Engineer: The target is the TnpV protein from Fusobacterium, or possibly one domain of it: MKKEILAGKEYIVENGLYYPVNKECIFEKMGGAYRLVEIDKEYNVEVLVPDIEFEDIDNSKLNSIGRARLKYLQDYDKDKYLVFIATGELMSHLLSIQEEAEQMRENMLPSMKKEWGLTEQLKIDDQMKWVGLMNNLEATIKEIIFKELVYV

The starting minibinder is: MSSKERALEHYGEVQEYLEEVPDPSKEPMRAHIKILLAAGAILLPDDPELAFKIFEEAEELYEELQR

Predicted starting complex, target first:
Amino acid sequence: MKKEILAGKEYIVENGLYYPVNKECIFEKMGGAYRLVEIDKEYNVEVLVPDIEFEDIDNSKLNSIGRARLKYLQDYDKDKYLVFIATGELMSHLLSIQEEAEQMRENMLPSMKKEWGLTEQLKIDDQMKWVGLMNNLEATIKEIIFKELVYV
Amino acid sequence: MSSKERALEHYGEVQEYLEEVPDPSKEPMRAHIKILLAAGAILLPDDPELAFKIFEEAEELYEELQR
């Protein structure tokens, strides 16, 4: 545990972050830390700034399930949405929902194909019926996934 | 989206939530305070007047959380 004094104030330094010993404002009382930032290289001027950032949401990594989950949180569960923003866990949550949805689909698809009679023989015998049933099966699976993973 | 734009977006989302749910439970309220503090800190170099207003809002919520 390393201590430093900067501008007459004492900090505990861990992993490059500065934690004030005497907590004087809300940010500090809530456990906030600072990082040291060089603002003038010529005169070696450095300041402590709050180590706070908002998470970047990479929409290119979201599929239709992830985007639907995000919209549901924003529209219908703002408590969870804002907690995810505050903790920086929103993107990881959306990606986990996408993974769970794919796993759920993979788990349901074989048994539902069997139950619905979606066989290779049907595909050969009546391709248009096979396509129609397959599309309906996919829609049904999507509805289940939304109900169990997205709209909760 | 720049850090400033994202900060303004989340500040607006907190304001909208508090208009709709004026007495949130403690976990969401703590999240609101963290979001306000982050937005204020990010905006401070470019708009100090707004940043200090945001910090005042965070302080009011923090006092409410402590009751």

Analyst: Every structure and binding change here is a computed prediction, not a measurement.

Engineer: The first step is R6K and A41F, written R6→K/A41→F. Binder R6 lies against target F54 and salt-bridges to D56, while A41 has no steady contact. How would you categorise it?

Analyst: Strongly affinity-enhancing in the prediction, so it becomes the parent sequence. K6 keeps those contacts and adds a hydrogen bond to the target's F54 backbone. F41 reaches target F27, P50 and I52, plausibly covering a hydrophobic patch too distant for alanine. Either change could account for the gain.

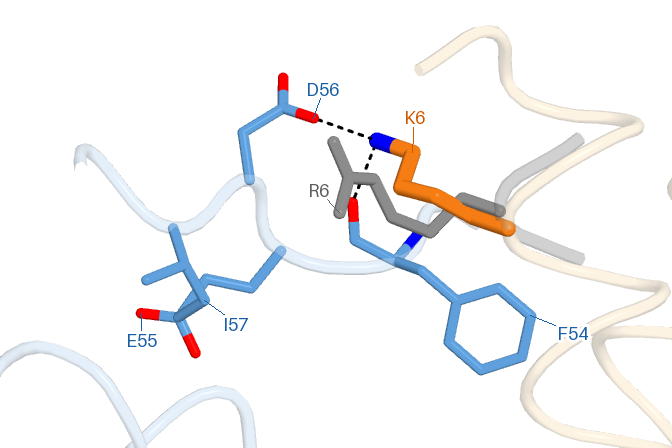
R6→K beside target F54, E55 and D56, with the old side chain gray, the new one orange and target residues blue. Throughout, dashed lines are the polar contacts of just the one model drawn; only those that persist from model to model count as bonds in the text.

Engineer: Binder A7 grazes target F54, and K34 rests on target M30. Any binding penalty from A7→K/K34→F?

Analyst: Yes, a large predicted penalty. The model cannot place this binder reliably, so there are no new contacts to read. Both replacements add bulk, and crowding is one possibility.

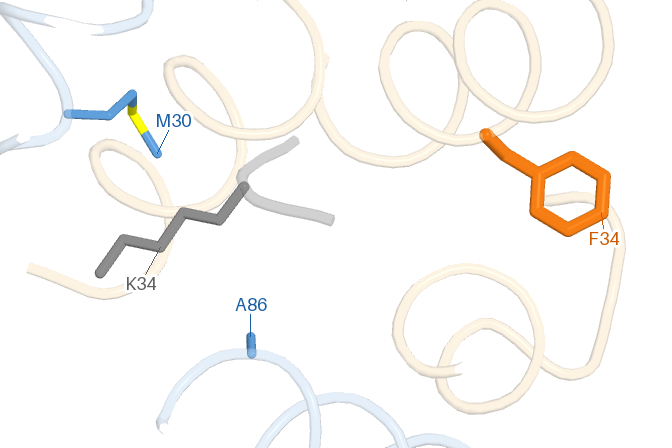
K34→F near target M30 and A86, overlaid on the parent's pose.

Engineer: Binder K6 holds target F54 and D56, and I35 nestles among target F54, L82, I85 and A86. Does K6→R/I35→T bind less well than the parent sequence?

Analyst: Yes, far less well, as modelled. The pose shifts, R6 lacks the backbone hydrogen bond, and binder E13 loses its bond to target Y81. T35 retains only F54, suggesting that small, polar threonine fills this hydrophobic site poorly, though the reversion at 6 may contribute.

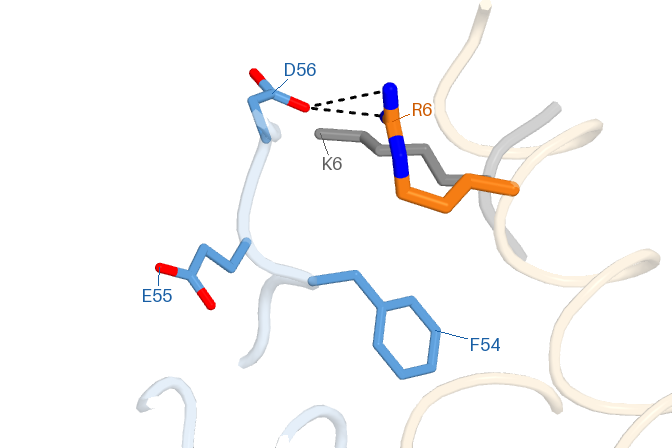
K6→R beside target F54, E55 and D56.

Engineer: Binder H10 sits against target F54 and I85, near K6's salt bridge to target D56. Does K6→I/H10→Y sacrifice binding strength?

Analyst: Yes, much of the predicted strength. Y10 touches the same residues as histidine. I6 still meets F54 and D56, but its hydrocarbon side chain forms neither salt bridge nor hydrogen bond, a likely cost. Binder E13 also trades its bond to target Y81 for a salt bridge with K78.

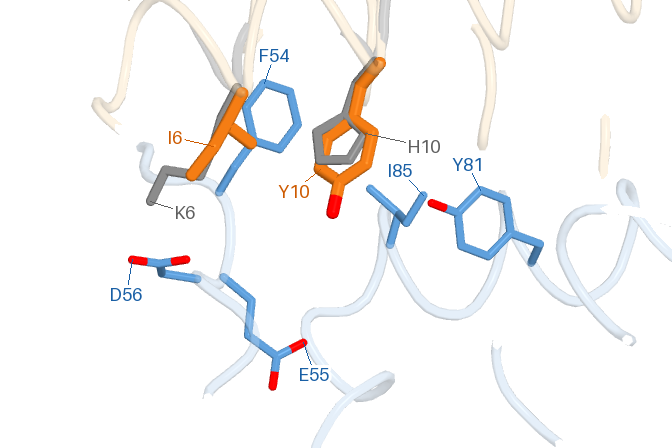
K6→I/H10→Y with target F54, D56, Y81 and I85.

Engineer: Binder R30 touches target M30, and Y62 spans target I26, K29 and M30. Is R30→K/Y62→I worth synthesizing for tighter binding?

Analyst: No, it is predicted to bind much worse. No dependable pose emerges. Isoleucine may cover less of that target helix than the tyrosine ring, but I cannot separate this from the change at 30.

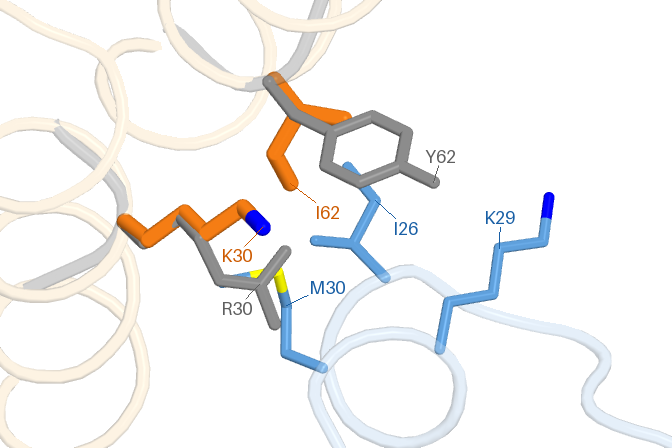
R30→K/Y62→I near target I26, K29 and M30, overlaid on the parent's pose.

Engineer: How would you categorise A7→M/Y62→K? Binder A7 only skims target F54, and Y62 covers the target's I26 and M30 patch.

Analyst: Strongly affinity-reducing, by the model. The binder's placement is uncertain. Lysine may be a poor substitute for a ring beside the target's positive K29, and methionine may be too large at 7.

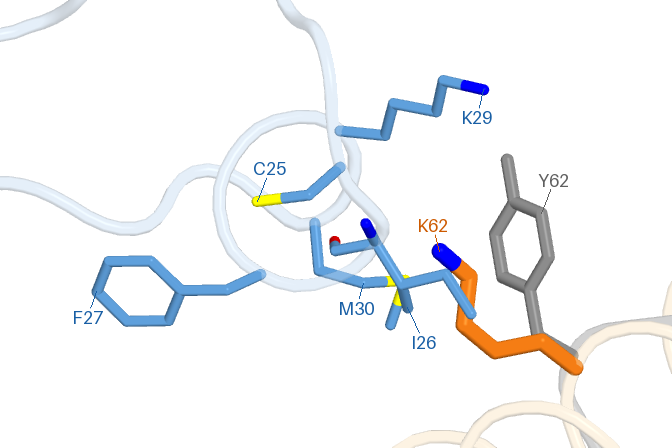
Y62→K near target I26, K29 and M30, overlaid on the parent's pose.

Engineer: Binder E59 leans on target I26, and R30 on target M30. Any penalty from R30→K/E59→L?

Analyst: Yes, a heavy one is predicted, again without a trustworthy pose. Leucine looks reasonable beside isoleucine, so the parent's contacts don't explain it. R30→K has now appeared in two losing variants, but never alone.

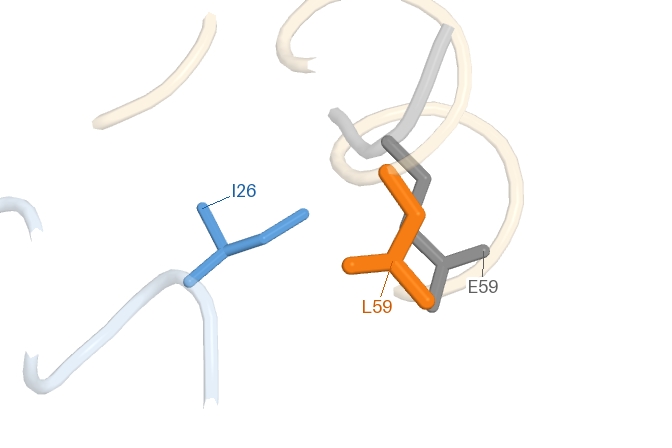
E59→L near target I26, overlaid on the parent's pose.

Engineer: Binder V14 brushes target L82, while F41 covers target F27, P50 and I52. Does V14→A/F41→R bind less well?

Analyst: Yes, predicted binding is far weaker. The binder adopts a different pose, with R41 hydrogen-bonding to the backbone of target A86 and A14 just reaching target V47 and L48. A charged side chain probably suits the original hydrophobic patch poorly.

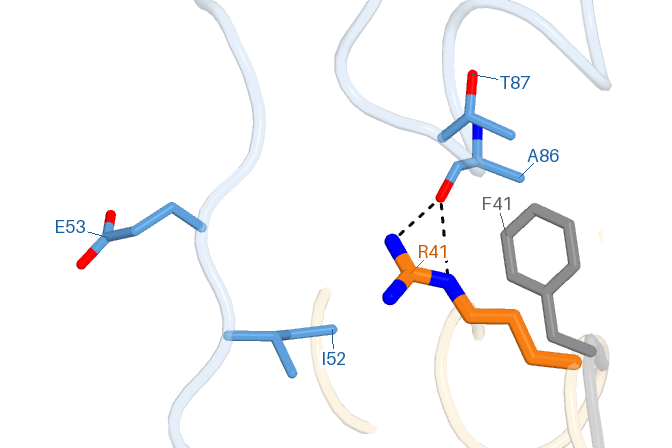
F41→R with target I52, E53, A86 and T87, the parent binder overlaid on the new pose.

Engineer: Does K6→F/Y62→M sacrifice strength? Binder K6 bonds to target F54 and D56, and Y62 lies across target I26, K29 and M30.

Analyst: Yes, computed strength falls sharply, and the pose is unresolved. Phenylalanine cannot supply lysine's charge and methionine has no ring, so both ends of the interface may suffer.

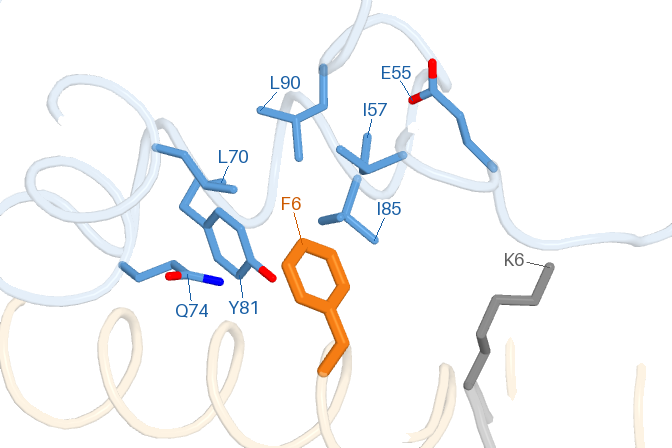
K6→F near target E55, I57, Y81 and I85, overlaid on the parent's pose.

Engineer: Binder K34 contacts target M30, and A38 contacts target F54. Is K34→I/A38→N worth synthesizing?

Analyst: Yes, likely worth it: predicted binding improves, and this becomes the parent sequence. I34 keeps M30 and adds target A86, while N38 keeps F54 and adds target I52. Binder S3 gains a hydrogen bond to target E53, although H32 loses touch with target L82. A closer fit is the likely reason, with the credit undivided between the two changes.

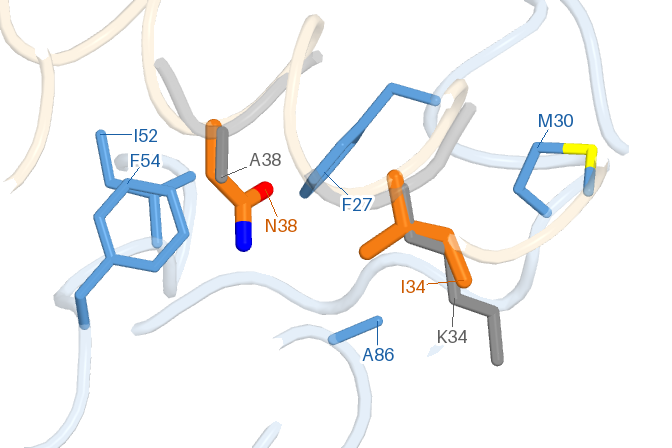
K34→I/A38→N among target F27, M30, I52, F54 and A86.

Engineer: Binder P28 touches target D79, and I33 touches target M30. Which category fits P28→V/I33→V?

Analyst: Affinity-enhancing in the model, and both changes carry forward into the parent sequence. The valines keep the same partners. Elsewhere, binder A7 settles against target F54, and R30 hydrogen-bonds to the backbone of target M30. Removing proline's constraint or trimming isoleucine may let the second helix seat better.

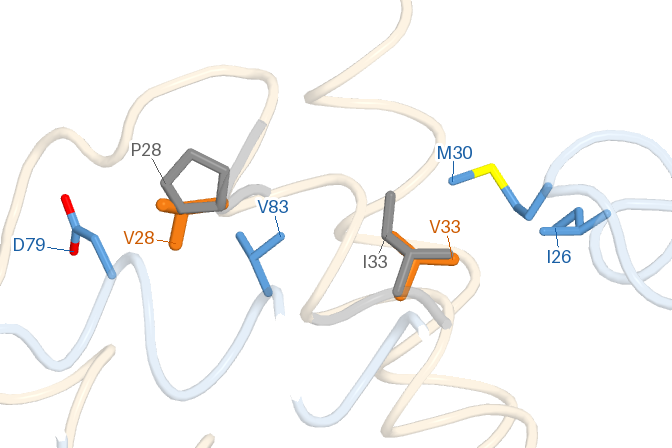
P28→V/I33→V with target I26, M30, D79 and V83.

Engineer: Binder A7 now rests on target F54, and E13 lies against target Y81 and hydrogen-bonds to it. Any penalty from A7→V/E13→D?

Analyst: Yes, a large computed one. V7 still meets F54, but D13 only grazes target K78, Y81 and L82, and binder S3 loses its bond to target E53. Aspartate keeps the charge yet is probably too short for the Y81 bond. Valine may also contribute.

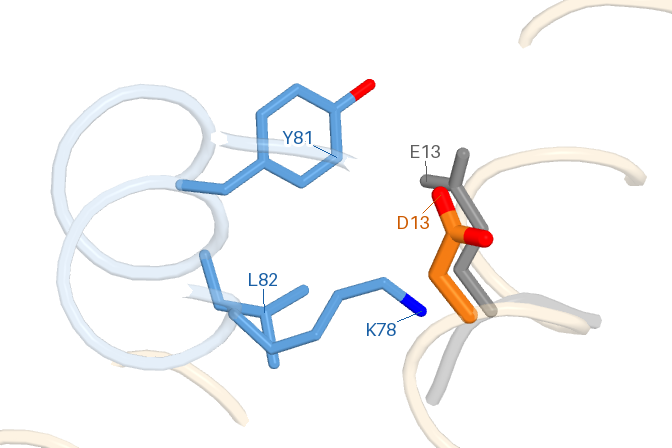
E13→D near target K78, Y81 and L82.

Engineer: Binder E27 contacts target V83, and F41 occupies the target's F27, P50 and I52 patch. Does E27→D/F41→H bind less well?

Analyst: Yes, much less well by prediction, with no reliable placement. Histidine keeps a ring but is more polar, which, as with arginine, may mismatch that patch. The shorter acid at 27 could matter too.

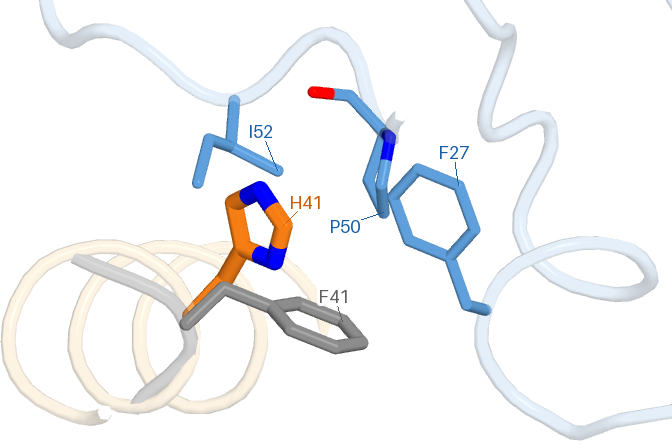
F41→H near target F27, P50 and I52, overlaid on the parent's pose.

Engineer: With binder E27 on target V83 and Y62 on target I26 and M30, does E27→S/Y62→H sacrifice strength?

Analyst: Yes, the predicted loss is large. S27 scarcely reaches V83, H62 keeps only I26, and binder R30 loses its bond to the target's M30 backbone. Both replacements seem too small to preserve the packing.

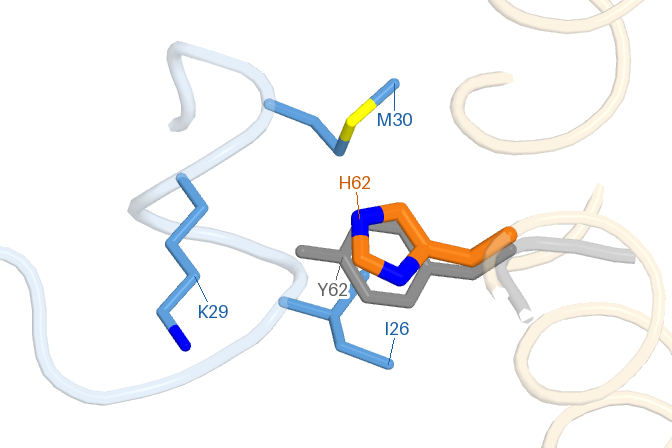
Y62→H beside target I26, K29 and M30.

Engineer: Binder I35 fits among target F54, L82, I85 and A86, and A39 also meets F54. Is I35→Y/A39→G worth making?

Analyst: No, expect far weaker binding. The model finds no convincing pose. Tyrosine may overfill the site that threonine seemed to underfill, while glycine removes a methyl group and tends to destabilise helices.

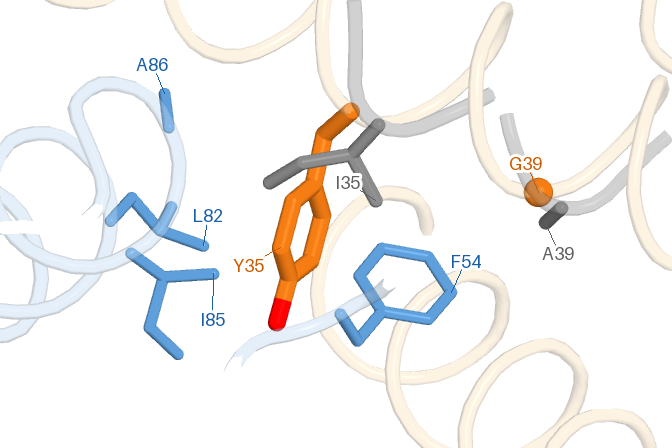
I35→Y/A39→G with target F54, L82, I85 and A86.

Engineer: How would you categorise K6→D/A39→I? Both binder residues touch target F54, and K6 also pairs with target D56.

Analyst: Strongly affinity-reducing, as computed, and the pose is uncertain. Aspartate would face the target's negative D56, presumably turning attraction into repulsion. Isoleucine may also crowd F54.

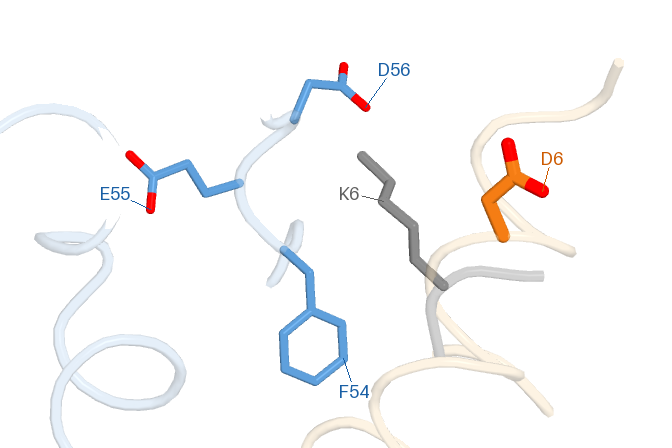
K6→D near target F54, E55 and D56, overlaid on the parent's pose.

Engineer: Binder V33 touches target M30, and A39 touches target F54. Any penalty from V33→P/A39→I?

Analyst: Yes, a severe predicted penalty, with no settled pose. Proline lacks the backbone hydrogen a helix needs and may distort the second helix. A39→I recurs here, but again is not isolated.

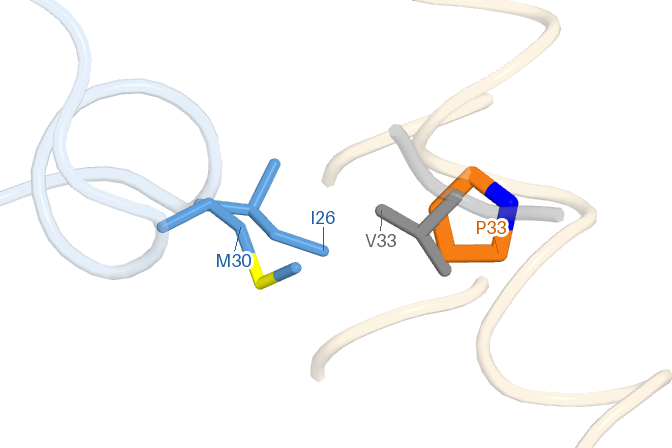
V33→P near target I26 and M30.

Engineer: Binder A7 lies on target F54, and I42 on target I52 and F54. Does A7→P/I42→P bind less well?

Analyst: Yes, far less well in the prediction. P7 still touches F54, but P42 has no stable contact. Binder S3 and K6 lose their hydrogen bonds and I35 leaves F54, although Y62 regains target K29. Prolines in both helices probably disturb the fit around F54.

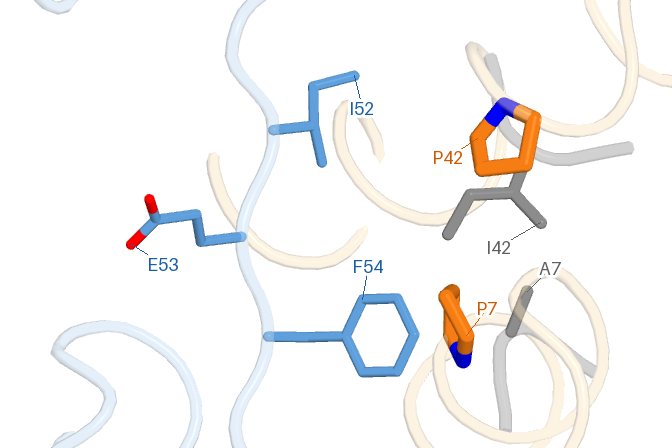
A7→P/I42→P with target I52, E53 and F54.

Engineer: Which design is best overall?

Analyst: The one carrying R6→K/P28→V/I33→V/K34→I/A38→N/A41→F. It is predicted to bind far better than the start, with a confidently modelled interface: MSSKEKALEHYGEVQEYLEEVPDPSKEVMRAHVIILLNAGFILLPDDPELAFKIFEEAEELYEELQR

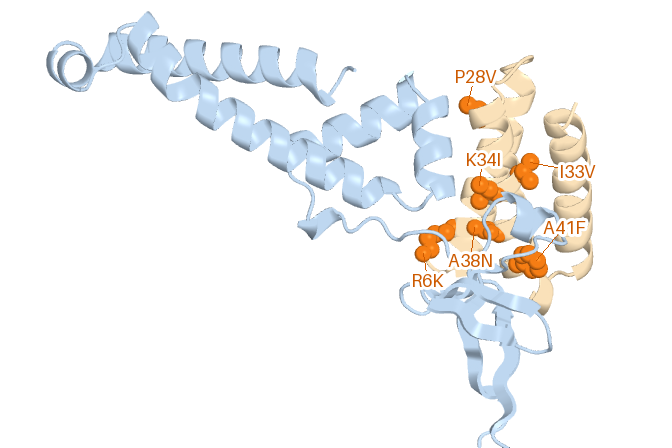
The final complex, with the target pale blue, the binder pale orange and side chains that differ from the start as orange spheres.

Engineer: What does this target want from a binder?

Analyst: The predictions favor close packing around target F54, although paired changes make each position's role an inference. Binder I35 supplies a medium hydrophobic side chain between F54 and the target helix bearing L82, I85 and A86. H10, N38 and I42 surround F54, with small alanines at 7 and 39. Binder F41 provides a nonpolar ring for target F27, P50 and I52. Around target M30, the favored binder residues are V33, I34, R30 and Y62, whose ring also covers target I26.

Polar contacts need the right charge and reach: binder K6 for target D56 and the F54 backbone, and the full length of glutamate at 13 for target Y81. Binder Y17, never varied, hydrogen-bonds to target D79. The predictions argue against losing the positive charge at 6, putting polar residues at 35 or 41, replacing Y62, enlarging 7 or 39, shortening 13 or 27, and introducing proline into the contacting helices.